Our target is a cysteine protease from an unclassified Caudoviricetes virus: MIQAEMRTGDACILWVRDHGQSDVCNMVAGLVCTLAGWVHNTADRVLDCRTEPGDASIIAKGGEQMRAGFDFVAQGLRQLEASFPQELRFLEK

We start from this antibody Fv, with each chain numbered sequentially: VH: EVQLVESGGGLVQPGGSLRLSCVASGFTFYIHSMNWVRQAPGKGLEWLSYINGKKDVTYYADSVKGRFTISRDNAKNSMYLQMNSLRAEDTAVYYCVRERLPLGPDDDDDDGQSWGQGTLVTVSS VL: DIVMTQSPLSLPVTPGEPASISCRSSQSLLEGIRNILDWYLQKPGQSPQLLIYLGSYRASGVPDRFSGSGSGTDFTLKISRVEAEDVGVYYCMQYIDLSTFGQGTRLEIK

Structure prediction before any mutation:
Amino acid sequence: MIQAEMRTGDACILWVRDHGQSDVCNMVAGLVCTLAGWVHNTADRVLDCRTEPGDASIIAKGGEQMRAGFDFVAQGLRQLEASFPQELRFLEK
Amino acid sequence: EVQLVESGGGLVQPGGSLRLSCVASGFTFYIHSMNWVRQAPGKGLEWLSYINGKKDVTYYADSVKGRFTISRDNAKNSMYLQMNSLRAEDTAVYYCVRERLPLGPDDDDDDGQSWGQGTLVTVSS
Amino acid sequence: DIVMTQSPLSLPVTPGEPASISCRSSQSLLEGIRNILDWYLQKPGQSPQLLIYLGSYRASGVPDRFSGSGSGTDFTLKISRVEAEDVGVYYCMQYIDLSTFGQGTRLEIK
């Protein structure tokens, strides 16, 4: 089961770990890679941006556009959790 | 191959000004955040300033805030440090530094951190 | 500002023996699950080079005899077997808030 955790605020964090069905893993990986590209273009500063399968993390500080990208990806993760509840758990803090 | 080449160092009197340049090649310049770091003779490293790729965010160390200005021209693959009101304690080698951009499983030559060779600034009467 | 304190400041080592360098920060460097701390080596006459990032990840091309550990405020760089090419000054650096280097640790062969 894929575990995803997001925190938003002054620093925004997405952490994704573990594996599930390959189709769900690929859809999550697509969202993570999109957010990685987005934060590099919009964040005040990127502190971490690792997108390795099974252990991905994005930590970025500052920017309204950067935070909007986190909100957008959160919507995608909520939809995937709703569609595949045995494959993905998404925790928002 | 990633290259960063600093220039513009030299001898200047206290209270004077210098403008350092850093010319980048071998990578996509505008997507990388950049820094200036200095090293006084026989001393350690001191971070001075940061600029993001979009040029809308800059940070400065307290030791140079108000005197130094970082800028970049993404069309020319260049970063600059305007140094005003120079003091003897600003005597150092100044390094241009590209921040790591880990858009993948590893840091590699295309996305890893890189340092220039440095340019010497001497502030003396 | 976050103060970074290294010890020892000078480290003479016999070739083939281990070395350990300590770095302590005045504030926690942990952001989520990552420690926002890098280690650098400046060899004689060269620009600094990245060794370890985010506390424990080796940069590309860095031998596996280098390892980073620690969390929060206390960090350690270890060299399992020192070689002549490892001579230089080692720096830790935080970038959770602005950026700050430690004072440096000079590693020398004795």
């Amino acid at each position: 089961m894929i575990q995803a955790e997001m925190r938003t605020g002054d620093a925004c964090i997405l952490w994704v770990r573990d594996h599930g069905q390959s189709d769900v893993c690929n859809m999550v990986a697509g969202l993570v890679c999109t957010l990685a590209g987005w934060v590099h273009n919009t964040a005040d500063r990127v502190l971490d941006c690792r997108t390795e399968p099974g252990d991905a993390s994005i930590i970025a500080k500052g920017g309204e556009q950067m935070r909007a990208g986190f909100d957008f990806v959160a919507q995608g993760l909520r939809q995937l959790e709703a569609s595949f509840p045995q494959e993905l758990r998404f925790l928002e803090k | 191959e990633v290259q960063l080449v600093e220039s513009g160092g030299g001898l200047v009197q206290p209270g004077g000004s210098l403008r350092l340049s850093c010319v980048a090649s071998g990578f996509t310049f505008y997507i990388h955040s950049m820094n200036w770091v200095r090293q006084a003779p026989g001393k350690g490293l001191e971070w001075l300033s940061y600029i993001n790729g979009k040029k809308d965010v800059t940070y400065y160390a307290d030791s140079v805030k108000g005197r130094f200005t970082i800028s970049r021209d993404n069309a020319k693959n260049s970063m600059y440090l305007q140094m005003n009101s120079l003091r003897a304690e600003d005597t150092a080698v100044y390094y241009c530094v590209r921040e790591r951009l880990p858009l993948g499983p590893d840091d590699d030559d295309d996305d890893g951190q890189s340092w220039g060779q440095g340019t010497l600034v001497t502030v003396s009467s | 500002d976050i103060v970074m304190t290294q010890s020892p400041l000078s480290l003479p080592v016999t070739p083939g023996e281990p070395a350990s360098i300590s770095c302590r920060s005045s504030q926690s460097l942990l952001e989520g699950i990552r420690n926002i701390l890098d280690w650098y080596l400046q060899k004689p006459g060269q620009s600094p080079q990245l060794l370890i990032y985010l506390g424990s990840y080796r940069a590309s091309g860095v031998p596996d005899r280098f390892s980073g550990s620690g969390s929060g405020t206390d960090f350690t760089l270890k060299i399992s077997r020192v070689e002549a090419e490892d001579v230089g000054v080692y720096y830790c650096m935080q970038y959770i808030d602005l950026s700050t280097f430690g004072q440096g640790t000079r590693l020398e062969i004795k």

All the structures and binding effects here are predicted, and none has been measured.

Once heavy-chain V57->H / light-chain G32->W / light-chain R34->N are made in round one, the predicted interaction with the target is severely undermined. Beforehand, V57 rests against target D44, G32 grazes target R7 and I13, and R34 forms salt bridges with target D48 and D55. Afterward, the antibody cannot be placed reliably. Tryptophan in place of glycine may crowd the loop, but we cannot separate the three substitutions. The starting design remains our baseline, the best so far.

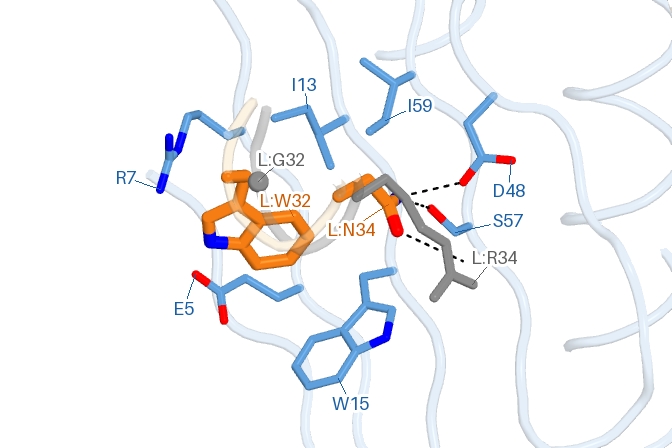
Light-chain R34->N / G32->W are shown near target R7, I13, W15 and D48, with old side chains gray, new ones orange and target residues blue. In every panel, a dashed line is a polar contact in that particular model; the discussion ignores those that don't recur across predictions.

In round two, introducing heavy-chain E99->I / heavy-chain L103->F / light-chain R34->Y sharply lowers the predicted affinity. In the baseline, E99 pairs with target R45, L103 leans on target H40, and R34 meets the two target aspartates. The variant trades both charges for neutral side chains and adds two rings. It has no trustworthy bound structure to show which change matters, and we drop it.

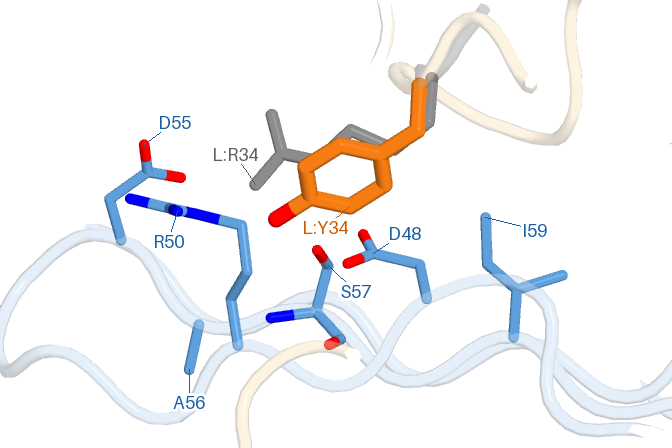
Light-chain R34->Y is laid onto the earlier pose, beside target D48, R50, D55 and I59.

Given heavy-chain N52->R / P102->K / Q113->E, the variant in round three is expected to surpass the baseline. In CDR-H2, N52 hardly reaches the target, whereas the longer arginine hydrogen-bonds to the backbone of target H40 and A43 and lies against D44. Its heavy-chain neighbors join in: K54 bonds to target N41, and K55 to the backbone of target T42 and the carboxylate of D44.

In CDR-H3, K102 only brushes target C49, where proline was packed, and position 113 has no lasting contact either way. Light-chain R34 loses its bond to target S57. The CDR-H2 network is the likeliest source of the gain, though nothing isolates it. All three substitutions go forward.

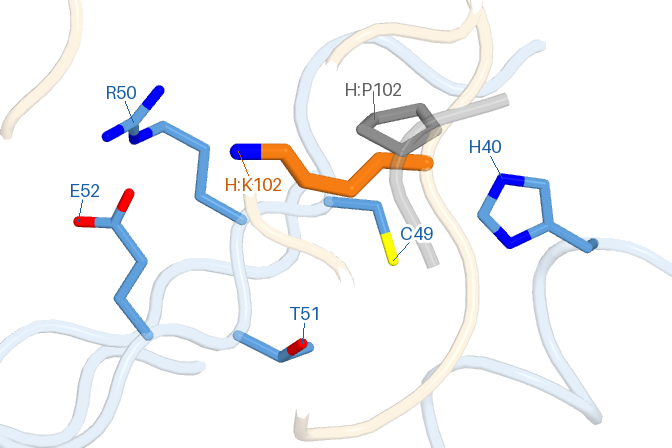
Heavy-chain P102->K is shown with target H40, C49 and R50.

For round four's heavy-chain D108->T / light-chain Y57->N variant, the modelled interface binds about the same. Position 108 has no steady contact before or after. In CDR-L2, a ring lying against target R50 gives way to an amide that hydrogen-bonds to it, plausibly an even trade. The baseline stays.

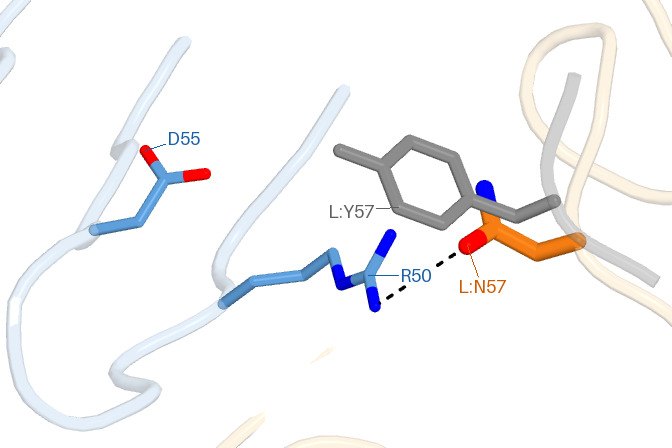
Light-chain Y57->N appears beside target R50 and D55.

With light-chain Y95->F introduced in round five, the predicted affinity holds roughly steady. This CDR-L3 tyrosine packs against target L47 and hydrogen-bonds to its backbone. Phenylalanine keeps the packing and loses the bond, which suggests the hydroxyl is dispensable. We keep the tyrosine.

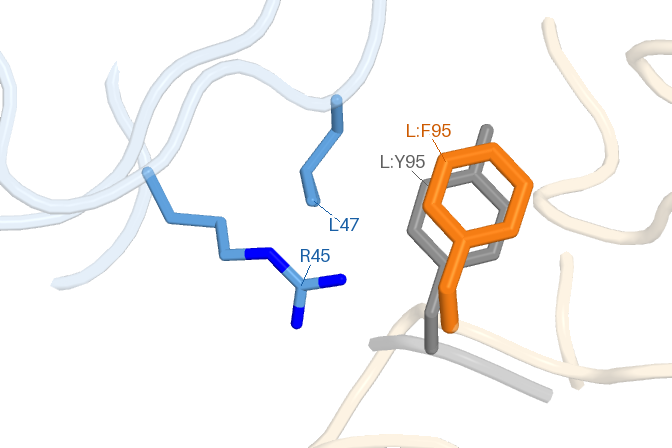
Light-chain Y95->F is shown with target R45 and L47.

Once heavy-chain Y59->G / light-chain Y53->F are made in round six, the computed interaction is essentially preserved. Glycine gives up the ring's contact with target R45, and phenylalanine gives up a framework hydrogen bond to target R50. Neither contact seems to contribute much, and the baseline is unchanged.

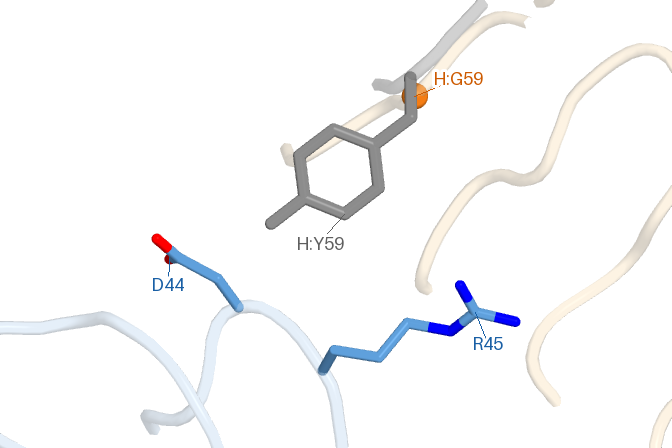
Heavy-chain Y59->G appears next to target D44 and R45.

In round seven, introducing heavy-chain D108->H keeps the predicted affinity about where it is. Neither residue at this CDR-H3 position holds a target contact, so removing the negative charge probably goes unnoticed. The substitution is not retained.

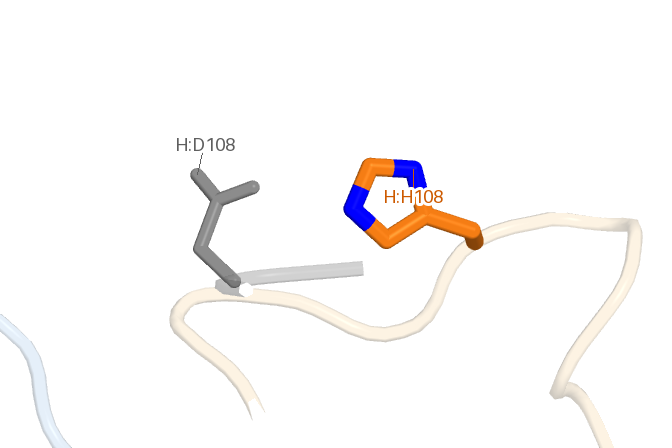
Heavy-chain D108->H is shown with the old binder laid onto the new pose and no target residue close enough to draw.

Given light-chain S99->Y, round eight's variant is expected to bind better than the baseline. The CDR-L3 serine hydrogen-bonds to target R45, while tyrosine packs against it. Light-chain Y95 gains a backbone hydrogen bond to that arginine, and light-chain L54 meets target R50, but heavy-chain E99 loses its salt bridge to R45. Arginine's flat head and long stem make good partners for a ring, and here that arrangement apparently outweighs the lost polar contacts. This single substitution earns the credit and enters the baseline.

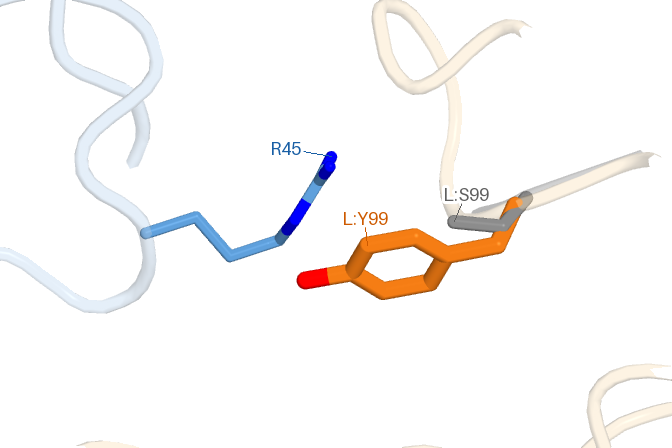
Light-chain S99->Y is shown with target R45.

For the light-chain I36->Y / Y95->R variant of round nine, the interface is predicted to bind far worse. Both original residues pack around target L47, and the variant finds no dependable binding position. Extra bulk on one side of a leucine and a charge on the other could spoil a hydrophobic fit, though either might be responsible. We keep neither.

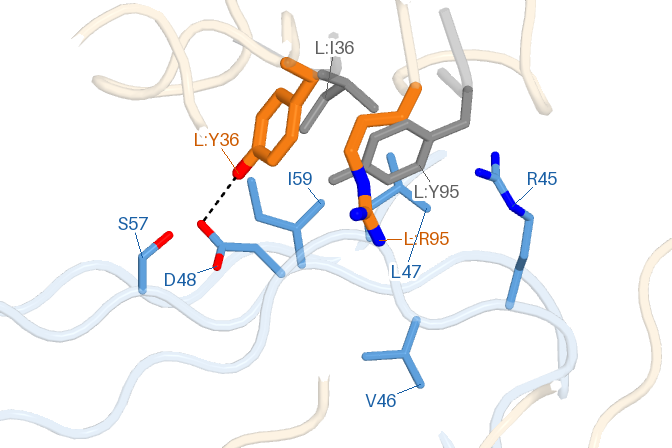
Light-chain I36->Y / Y95->R appear with target R45, L47, D48 and I59.

With heavy-chain V57->A / light-chain Y57->V introduced in round ten, the computed affinity falls. The smaller side chains still touch target D44 and R50, respectively. Elsewhere, heavy-chain Y59 gains a bond to target D44, while CDR-H3 loses a backbone bond to target H40 and packing against C49. These mixed shifts do not clearly explain the decline. The baseline stands.

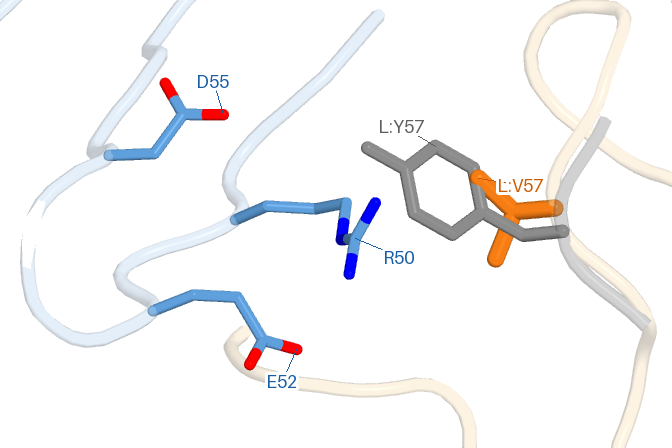
Light-chain Y57->V is shown near target R50, E52 and D55.

Once heavy-chain G104->N / light-chain Y95->W / light-chain D97->G are made in round eleven, the predicted interaction is greatly weakened. G104 and D97 originally just skim the target, while Y95 sits on target L47. Now the antibody docks differently: W95 meets target R7, G97 bonds to target E5 and K93, and N104 has no stable partner. Tryptophan may be too large for the original site, although removing and adding glycines could also reshape the loops. We discard the set.

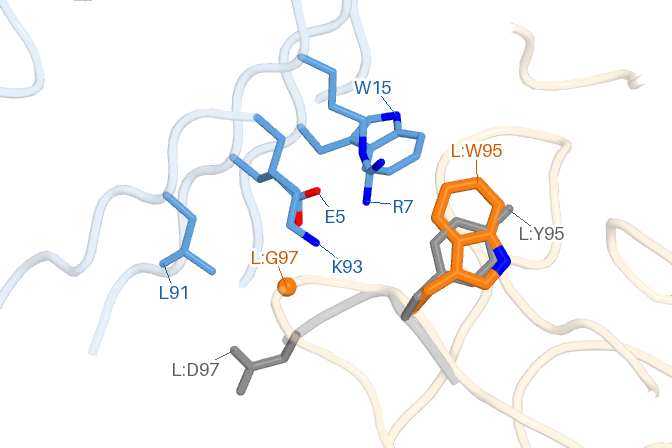
Light-chain Y95->W / D97->G are shown near target E5, R7, W15 and K93, with the old binder laid onto the new pose.

In round twelve, introducing heavy-chain L103->D / light-chain I96->A raises the predicted affinity. Aspartate keeps leucine's contact with target H40 but lets go of C49. Alanine retains the hydrogen bond to target K61, which uses the binder's backbone and needs no large side chain. Meanwhile, light-chain E31 trades packing against target A11 and I13 for a salt bridge with K61. That pairing may explain the gain, but we cannot assign it to either substitution. Both join the baseline.

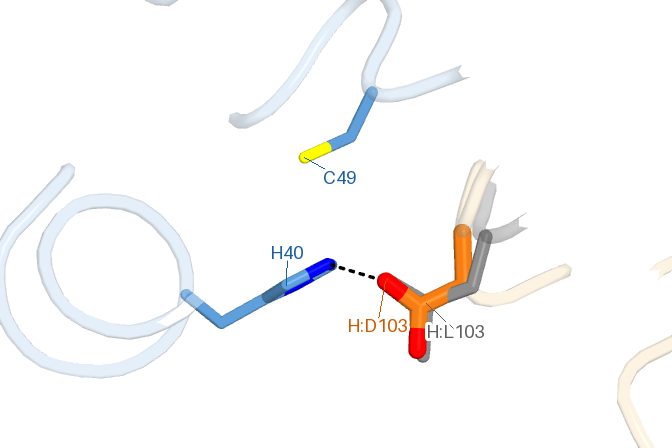
Heavy-chain L103->D appears with target H40 and C49.

Given light-chain Y57->N alone, round thirteen's variant is expected to roughly equal the baseline. By now the tyrosine only grazes target R50, and asparagine makes no persistent contact, so there seems little to lose. Light-chain R34 also drops its salt bridge to target D55 without evident cost. The baseline stays.

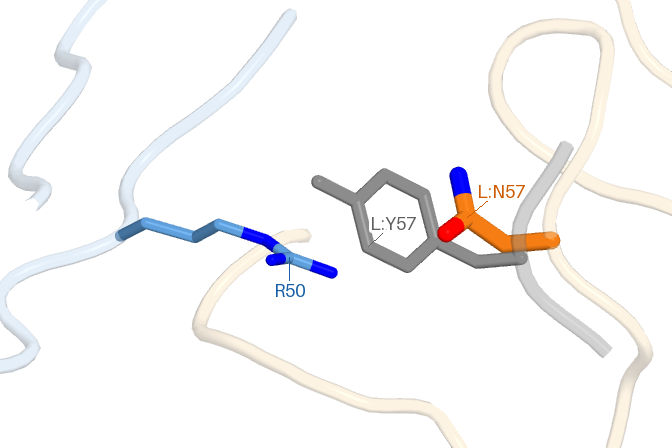
Light-chain Y57->N is shown beside target R50.

For the heavy-chain Y30->H variant in round fourteen, the modelled interface binds much as before. Neither ring at this CDR-H1 position steadily engages the target, which probably explains the indifference. We keep Y30.

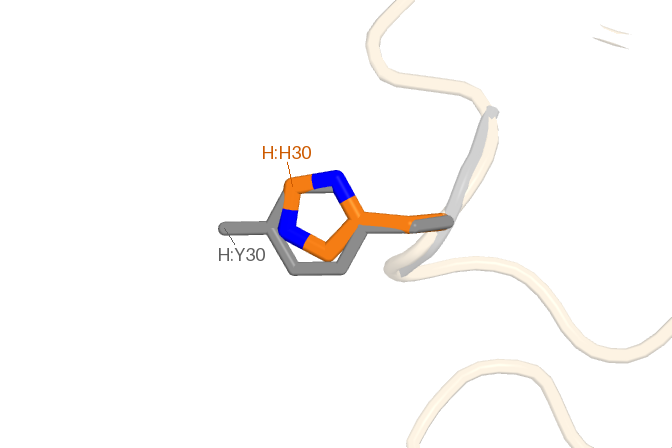
Heavy-chain Y30->H is shown with no target residue near enough to draw.

With light-chain R34->G / D97->E introduced in round fifteen, the predicted affinity stays about level. Glycine surrenders the salt bridges to target D48 and D55, but also removes a positive charge near target R50. The longer E97 forms a salt bridge with target K61, while approaching the like-charged target D10. Gains may offset losses, or R34 may matter less than its contacts suggest. Either way, we should not blame rounds one and two simply on losing that arginine. Neither substitution is kept.

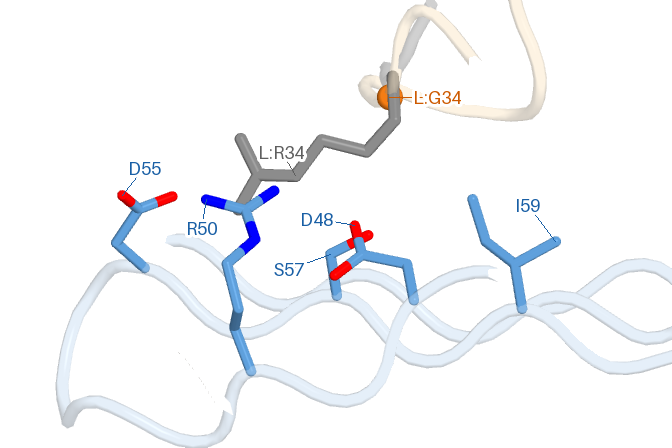
Light-chain R34->G appears among target D48, R50, D55, S57 and I59.

Once light-chain Y57->H is made in round sixteen, the computed interaction remains much as in the baseline. A marginal contact with target R50 disappears, as it does with asparagine in round thirteen, apparently at little cost. We keep the tyrosine.

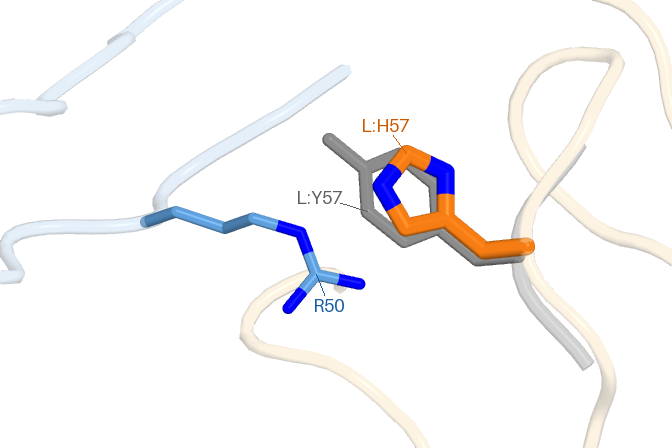
Light-chain Y57->H is shown with target R50.

So the best design comes from round twelve, and it is predicted to bind far better than the start, with a confidently modelled interface. It carries heavy-chain N52->R / P102->K / L103->D / Q113->E and light-chain I96->A / S99->Y.

Here is its sequence: VH: EVQLVESGGGLVQPGGSLRLSCVASGFTFYIHSMNWVRQAPGKGLEWLSYIRGKKDVTYYADSVKGRFTISRDNAKNSMYLQMNSLRAEDTAVYYCVRERLKDGPDDDDDDGESWGQGTLVTVSS VL: DIVMTQSPLSLPVTPGEPASISCRSSQSLLEGIRNILDWYLQKPGQSPQLLIYLGSYRASGVPDRFSGSGSGTDFTLKISRVEAEDVGVYYCMQYADLYTFGQGTRLEIK

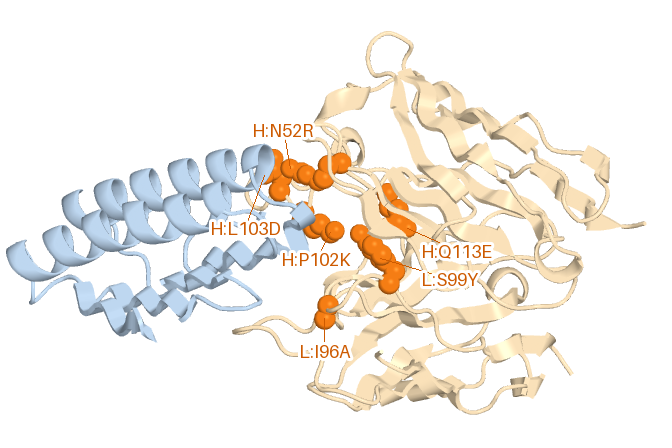
The whole final complex shows the target in pale blue, the binder in pale orange and the side chains changed from the start as orange spheres.

What does this target want from a binder? Along target H40 to D44, the predictions favor long, positive hydrogen-bond donors, supplied by heavy-chain R52, K54 and K55. At target R45, they favor an aromatic partner, with light-chain Y99 the one gain traced to a single substitution. Around target L47, they favor hydrophobic packing from light-chain I36 and either tyrosine or phenylalanine at light-chain 95.

The case for the rest comes from combined changes. Target K61 appears to suit an acidic partner such as light-chain E31, with alanine sufficient at light-chain 96. Target H40 accepts heavy-chain D103, and in the final model heavy-chain K102 lies along target V46 to C49, hydrogen-bonding to the backbone.

The substitutions tried at heavy-chain 30 and 108 and light-chain 57 offer no predicted gain. Above all, the predictions favor restraint with bulk at light-chain 32, 34, 36 and 95, and with charge beside target L47. Every large loss includes such a change, although always alongside other substitutions.